# Fitting a minibinder around the helical face of a phasin

A narrow helical surface offers a binder little in the way of pockets. The site on this target, the polyhydroxyalkanoate synthesis regulator phasin from Acetoanaerobium, mixes hydrophobic side chains with small threonines and charged lysines. The chemical problem is to cover the nonpolar parts without stranding a polar group away from water or a partner.

Every structure and ranking here comes from computed models, not from measurements of binding.

Target sequence: MSFMDKMAQTLNKVGEKTSEVANTTKTKMDIAKVKSNVDEKYKLLGELVYTALKENKTVDEQVQAYINEIDILKAEIANLESQLGE

Starting binder, 91 residues: DREEEFREILLALVYEKLDDDEIEDIRDMFEEIFENYPPEKIAEDFKEFFRGASSDQRFEILAIVAIAIERLPEKYKDKIRRIFRLLLALQ

Modelled complex:
Amino acid sequence: MSFMDKMAQTLNKVGEKTSEVANTTKTKMDIAKVKSNVDEKYKLLGELVYTALKENKTVDEQVQAYINEIDILKAEIANLESQLGE
Amino acid sequence: DREEEFREILLALVYEKLDDDEIEDIRDMFEEIFENYPPEKIAEDFKEFFRGASSDQRFEILAIVAIAIERLPEKYKDKIRRIFRLLLALQ
Repeated sequence: MSFMDKMAQTLNKVGEKTSEVANTTKTKMDIAKVKSNVDEKYKLLGELVYTALKENKTVDEQVQAYINEIDILKAEIANLESQLGE
Repeated sequence: DREEEFREILLALVYEKLDDDEIEDIRDMFEEIFENYPPEKIAEDFKEFFRGASSDQRFEILAIVAIAIERLPEKYKDKIRRIFRLLLALQ
């Protein structure tokens, strides 16, 4: 049995059990990307608040804007997670 | 590192679906390949097989290569990691 024949047989065997791997992997990578974006927004919010408090300034509108952005990203995560059947 | 994160996701998914006997068969196939074929032929054949595969099959090929990275003896791990990176670059 050639190397290519062995690989093809293995791929067929794996493919029967892992037919959803491509779509599930893509969705999980999308979730990871959106979670990274949430982390970045938390970082920016923290920097904004830190700087504002050091300068005795209020930034209420800018804080609310970051909160709104974070809420949108969190809703996207929930939607993507529902696509995984959970 | 995106490569490592991608490989971890692939492994988690395939380990959920494959049993120990199937994982052992994959390991044994790769050991036989690396023991019996020159490295340049292995890399060339994987590239050709991957290029001919559908998008879904490419994920399945990457998954079995990821299993090999985890399960092969240390002497083959650098070679199989290089194959994984090569195939991922073709993605």

The starting design is the first baseline, and each mutant is made from and compared with the baseline of the moment.

## Leu18Ile and Phe46Tyr

The mutant carrying Leu18Ile and Phe46Tyr ranks lower and is set aside. In the baseline, loop residue Leu18 meets target Val14 and Lys17, while Phe46 in helix 3 rests against target Phe3 and Met7. The mutant cannot be placed reliably, so its contacts are unknown. A hydroxyl in a nonpolar patch could be costly, but so could the altered branching in the loop.

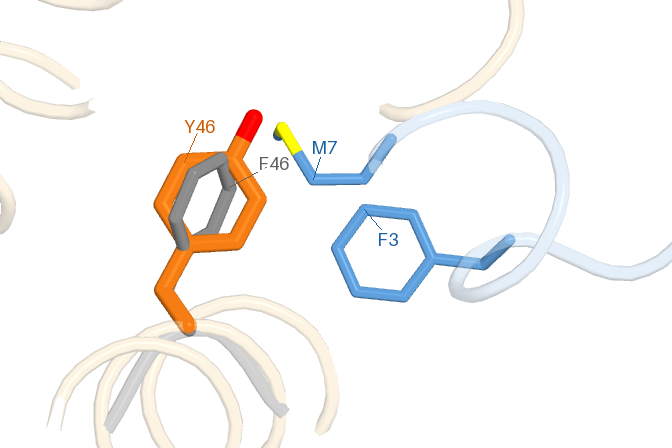
Phe46Tyr, laid onto the earlier pose, beside target Phe3 and Met7, with the old side chain gray, the new one orange and target residues blue. These views use one predicted model apiece and draw its polar contacts as dashes; the description keeps to bonds found in a majority of the models.

## Leu10Ala and Glu22Asp

Leu10Ala with Glu22Asp ranks about level, and the baseline stays. Alanine in helix 1 gives up the leucine's contact with target Thr25. In helix 2, Glu22 forms a salt bridge with target Lys17, whereas the shorter Asp22 pairs with both Lys13 and Lys17. The effects may offset each other, or both may be small.

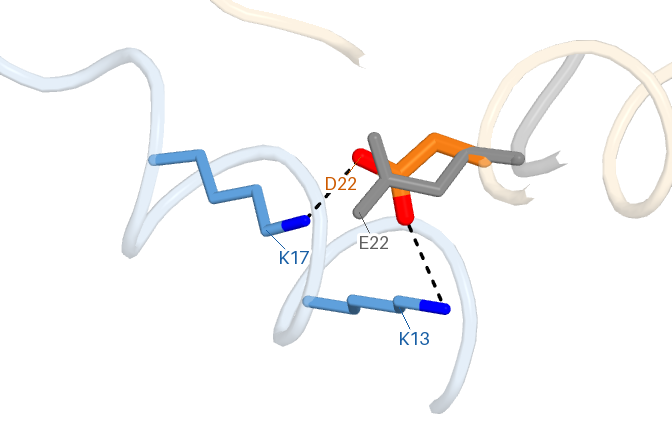
Glu22Asp with target Lys13 and Lys17.

## Ile9His and Lys17Tyr

Ile9His and Lys17Tyr together come out behind in the prediction and are dropped. Both lie in helix 1, where Ile9 touches target Thr25, Lys28 and Met29, and the binder's Lys17 lies along target Lys17 and Thr18. Rings may fit poorly where aliphatic chains sat, but the mutant's placement is too uncertain to show this.

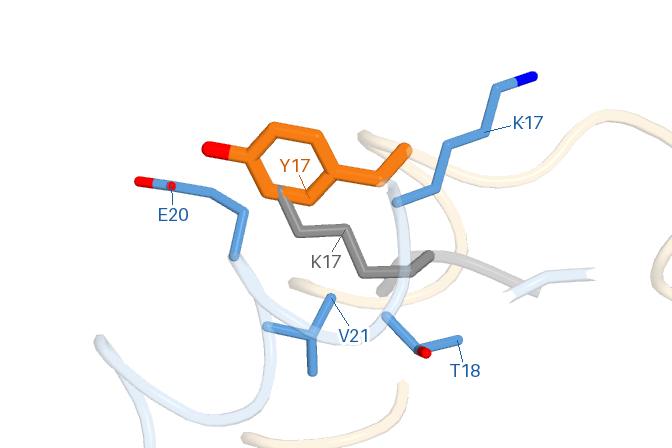
Lys17Tyr near target Lys17, Thr18, Glu20 and Val21.

## Leu13Gln and Glu60Thr

With Leu13Gln and Glu60Thr, the mutant ranks far higher and becomes the baseline. Leu13 in helix 1 spans target Thr24, Thr25 and Lys28; glutamine concentrates on Thr25 and hydrogen-bonds to it. In helix 4, Glu60 only grazes the target, whereas threonine settles against target Leu11 and Val14.

Removing a carboxylate from beside these hydrophobic residues plausibly helps, though neither mutation is tested alone. Contacts also shift elsewhere, with binder Arg2 now reaching target Lys35, Ser36 and Asp39.

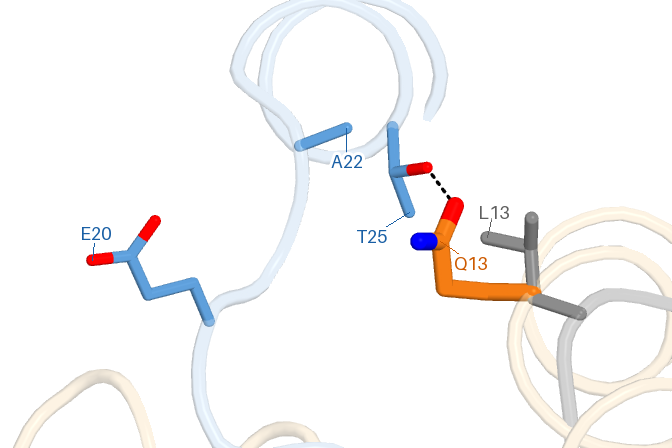
Leu13Gln, with the old binder laid onto the new pose, near target Glu20, Ala22 and Thr25.

## Val14Tyr, Ile33Ala and Phe59Tyr

The combination of Val14Tyr, Ile33Ala and Phe59Tyr comes out ahead, and all three are carried forward. In helix 1, Val14 reaches only target Thr18, while tyrosine extends to Val21 and Thr25 as well. Tyr59 in helix 4 trades target Val21 for Thr25 and keeps Lys26 and Met29. Tyrosine's ring and hydroxyl may suit this partly polar stretch.

Ala33 in helix 2 still touches target Phe3, and binder Met29 and Phe30 now join it, perhaps because there is more room. The Gln13 hydrogen bond disappears, so it seems dispensable.

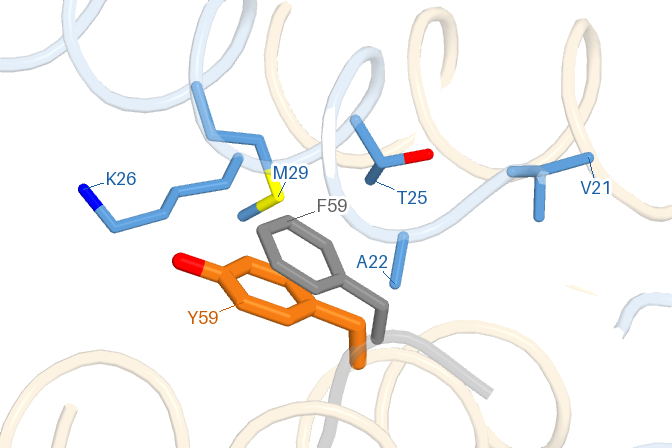
Phe59Tyr among target Val21, Ala22, Thr25, Lys26 and Met29.

## Glu5His and Gln57Arg

Glu5His plus Gln57Arg leaves the ranking essentially unchanged, and neither is kept. His5 in helix 1 touches target Ala32 as glutamate does. Arg57 in helix 4 retains the contact with target Leu11 and adds a hydrogen bond to Asn12. Binder Arg2, however, loses its salt bridge to target Asp39, which may cancel any gain.

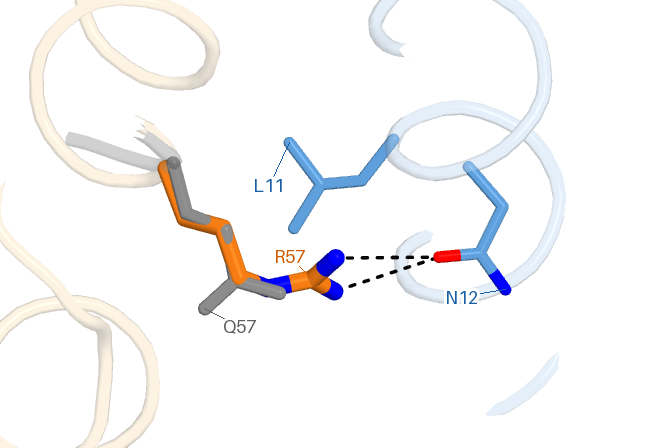
Gln57Arg with target Leu11 and Asn12.

## Ala33Leu, Asp56Tyr and Thr60Met

The prediction puts Ala33Leu, Asp56Tyr and Thr60Met behind the baseline, which stands. Leu33 still meets target Phe3, and Tyr56 in helix 4 still meets target Ala22. Met60 adds target Gly15 to threonine's partners, Leu11 and Val14. All three side chains grow, yet binder Phe30 and Ile42 lose touch with target Phe3. Crowding is a reasonable inference, though its source is unresolved.

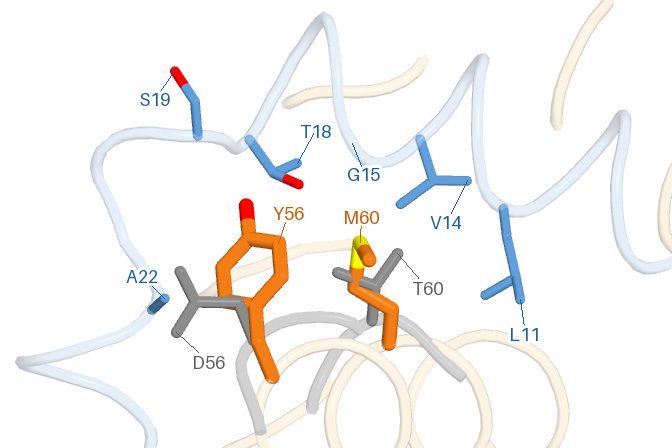
Thr60Met and Asp56Tyr along target Leu11, Val14, Gly15, Thr18, Ser19 and Ala22.

## Tyr37Phe and Gln57Pro

Tyr37Phe paired with Gln57Pro ranks lower and is discarded. In the loop after helix 2, phenylalanine gains a contact with target Phe3 that the baseline's tyrosine lacks. Pro57 loses glutamine's contact with target Leu11, which arginine preserves. Proline also lacks a backbone NH and may disturb helix 4, making it the likelier liability.

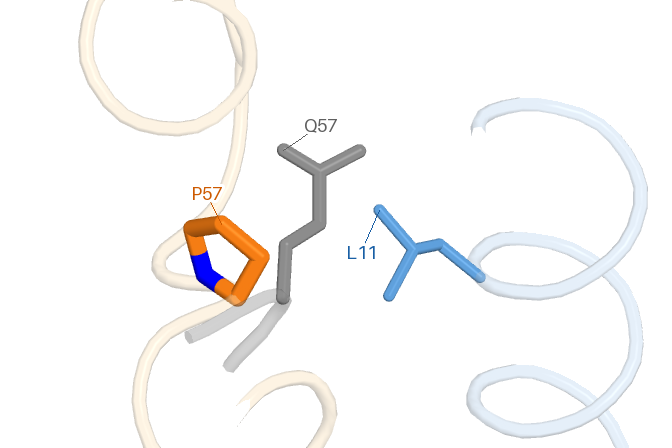
Gln57Pro beside target Leu11.

## Phe46Met

On its own, Phe46Met ties with the baseline and is not adopted. Methionine covers target Phe3 and Met7, as the ring does, and also reaches Met4. This helix 3 position apparently needs no aromatic ring if a sizeable hydrophobic chain fills it.

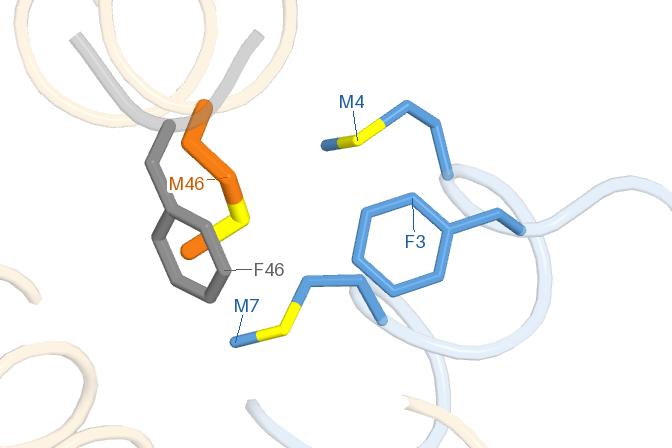
Phe46Met against target Phe3, Met4 and Met7.

## Gln13Lys and Glu22Gly

Gln13Lys and Glu22Gly come out behind and go no further. Binder Lys13 touches target Thr24 and Lys28 as well as Thr25, but brings a positive charge toward a lysine. Gly22 gives up the salt bridge to target Lys17 and the contact with target Lys13, and glycine tends to weaken helices. Either mutation could account for the drop.

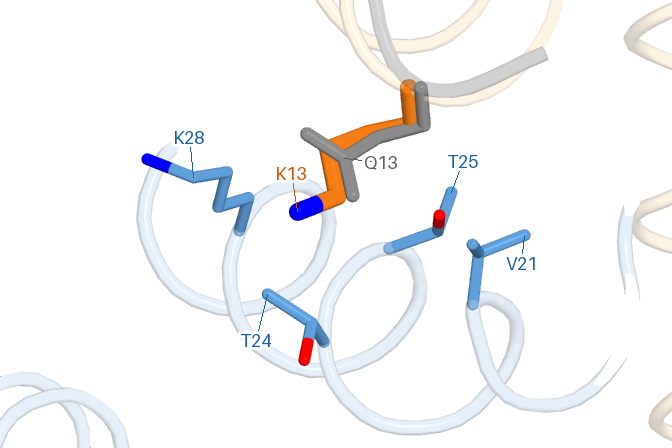
Gln13Lys near target Val21, Thr24, Thr25 and Lys28.

## Asp45Met

Asp45Met makes no clear difference to the ranking, so aspartate stays. Both side chains touch target Met4 from helix 3, and binder Ile42 loses target Phe3 in the mutant. The position may be too peripheral for extra hydrophobicity to pay.

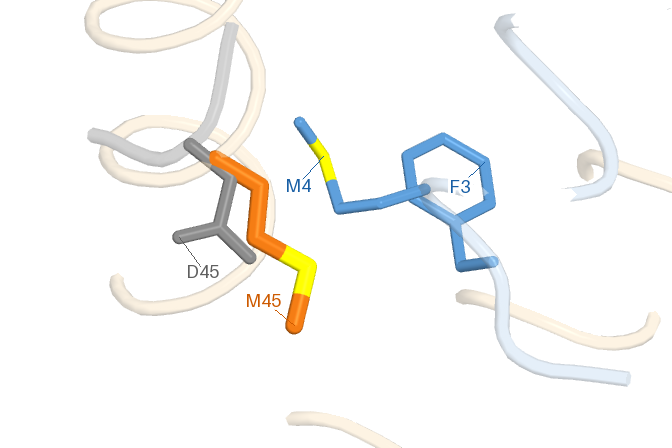
Asp45Met beside target Phe3 and Met4.

## Arg2Leu

The single mutation Arg2Leu ranks higher and enters the baseline. At the start of helix 1, arginine touches target Ala32, Lys35 and Ser36, hydrogen-bonds to the Ala32 backbone and forms a salt bridge with Asp39. Leucine gives up those polar bonds and lies against target Ala32, Lys33 and Ser36.

An exposed salt bridge often yields little because water competes for both charges. Nonpolar cover, with no positive charge near the target's lysines, seems to be worth more here.

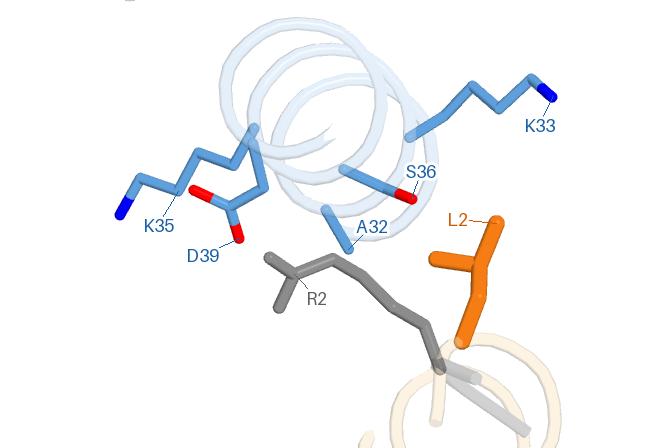
Arg2Leu with target Ala32, Lys33, Lys35, Ser36 and Asp39.

## Phe6Trp and Met29Glu

Phe6Trp with Met29Glu comes out about even, leaving the baseline in place. In helix 1, Phe6 touches target Met29 and Ala32; tryptophan touches Met29 and Lys33 and hydrogen-bonds to the target's Met29 backbone. In helix 2, Glu29 keeps target Lys6 but exchanges methionine's contacts with Phe3 and Met7 for a hydrogen bond to Thr10. The polar gains may simply balance the lost hydrophobic cover.

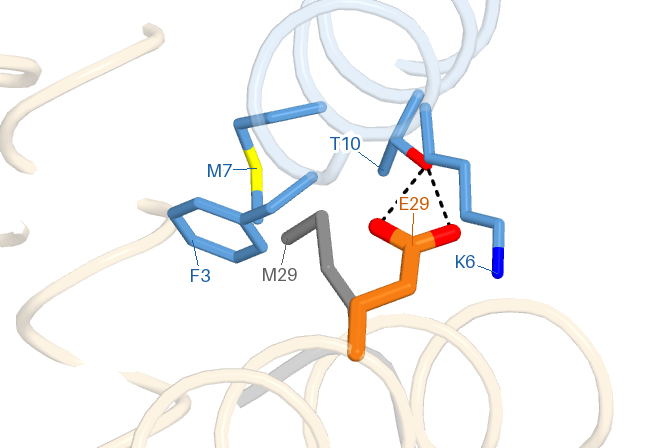
Met29Glu near target Phe3, Lys6, Met7 and Thr10.

## Tyr14Ile and Ile64Leu

The mutant with Tyr14Ile and Ile64Leu ranks lower, and both are left behind. Binder Ile14 touches only target Val14, abandoning the tyrosine's span across Thr18, Val21 and Thr25. In helix 4, Leu64 keeps target Thr10 and Val14 but loses Met7 and Leu11. Reach and shape probably matter here beyond hydrophobicity, although the two losses cannot be separated.

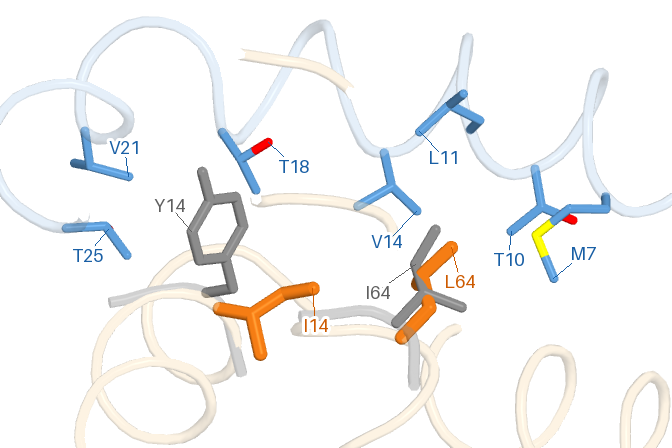
Ile64Leu and Tyr14Ile along target Met7, Thr10, Leu11, Val14, Thr18, Val21 and Thr25.

## Glu22Asp

Tested alone, Glu22Asp ranks neither higher nor lower and is not retained. Aspartate again pairs with target Lys13 and Lys17, where glutamate bridges only to Lys17. These flexible lysines seem to accommodate either acid, and the added salt bridge brings no evident benefit.

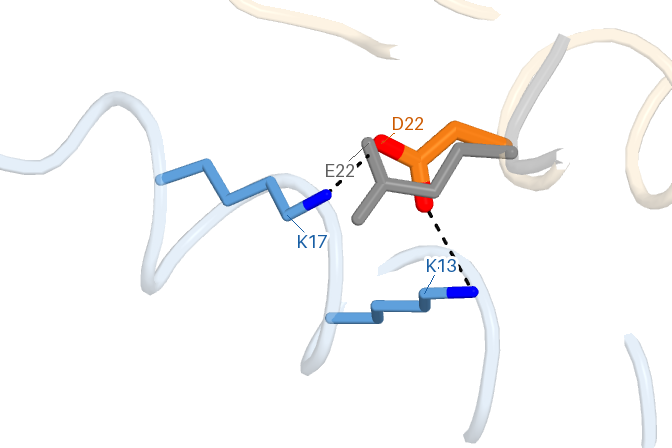
Glu22Asp alongside target Lys13 and Lys17.

## Asp19Pro and Glu32Asp

Asp19Pro and Glu32Asp finish level with the baseline, which is kept. In the loop before helix 2, proline replaces a salt bridge to target Lys17 with a nonpolar contact. Asp32 in helix 2 preserves glutamate's bridge to target Lys6. Binder Asp25 loses its bridge to target Lys13, again suggesting that individual ion pairs count for little.

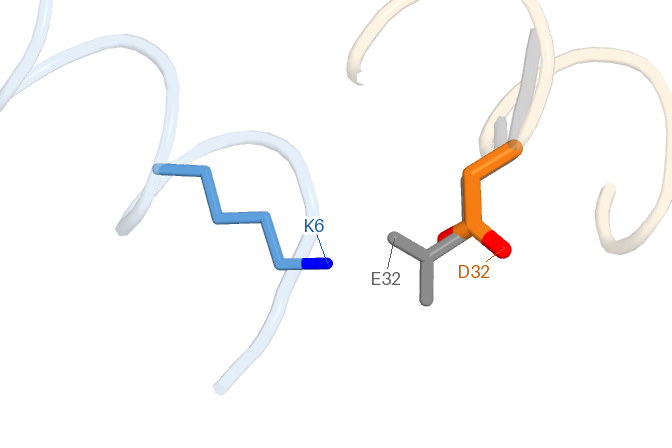
Glu32Asp with target Lys6.

## Ile9Met and Phe46Thr

Ile9Met together with Phe46Thr comes out behind in the prediction, so the baseline holds. Met9 keeps isoleucine's contacts with target Lys28 and Met29 and adds Ala32. Thr46 only skims target Phe3 and Met7, whereas phenylalanine covers both and Met4. Since methionine is tolerated at 46, the small, polar threonine probably leaves this patch underfilled, though Met9 may contribute.

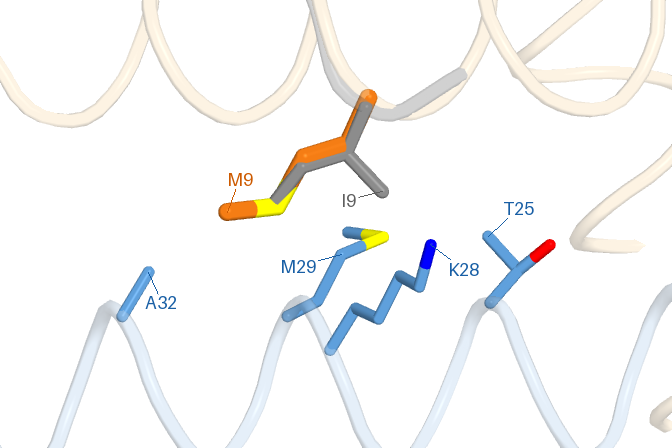
Ile9Met near target Thr25, Lys28, Met29 and Ala32.

## Leu18Phe, Asp45Leu and Phe49Leu

The ranking holds steady with Leu18Phe, Asp45Leu and Phe49Leu, and none is carried forward. Phe18 keeps target Val14 and swaps Lys17 for Thr18. In helix 3, Leu45 adds target Phe3 to its Met4 contact, while Leu49 retains target Met4 and Met7 but loses Ala8 and Leu11. Hydrophobic cover appears to be redistributed without a net gain.

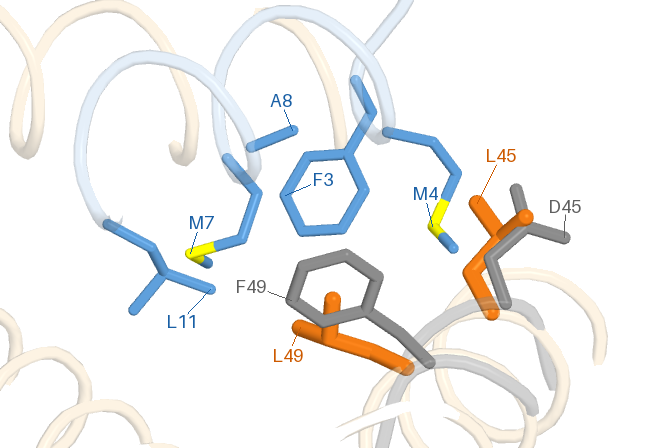
Phe49Leu and Asp45Leu against target Phe3, Met4, Met7, Ala8 and Leu11.

## What the target asks of a binder

The best design overall is the baseline established by Arg2Leu, which also carries Leu13Gln, Val14Tyr, Ile33Ala, Phe59Tyr and Glu60Thr. It ranks far higher than the start, and its interface is predicted with confidence.

Final sequence: DLEEEFREILLAQYYEKLDDDEIEDIRDMFEEAFENYPPEKIAEDFKEFFRGASSDQRYTILAIVAIAIERLPEKYKDKIRRIFRLLLALQ

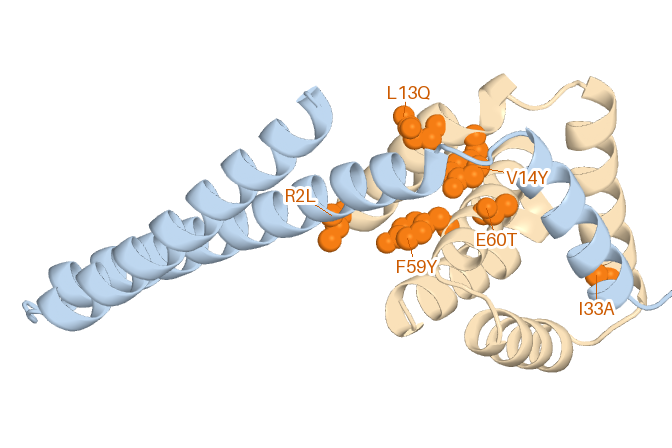
The final complex, with the target pale blue, the binder pale orange and side chains that differ from the start as orange spheres.

The predictions favor close nonpolar cover of target Phe3, Met4, Met7, Leu11 and Val14. Binder position 46 takes a large hydrophobe, phenylalanine or methionine, supported by Phe49, Ile61 and Ile64. The preferred combinations have compact residues nearby: alanine at 33 and threonine at 60.

Along target Thr18 to Met29, the models favor tyrosines at binder 14 and 59 and a neutral glutamine at 13, though each arrives with other mutations. The clearest single preference is leucine over arginine at binder 2, facing target Ala32, Lys33 and Ser36. Acids at binder 22 and 32 complement target Lys6, Lys13 and Lys17, with either length tolerated.

Judging from mutants with several changes, the predictions discourage threonine or tyrosine at binder 46, proline at 57, glycine at 22, lysine at 13, and enlarging 33, 56 and 60 together. They favor side chains that fit the target's nonpolar surface, and show little reward for extra hydrogen bonds or salt bridges.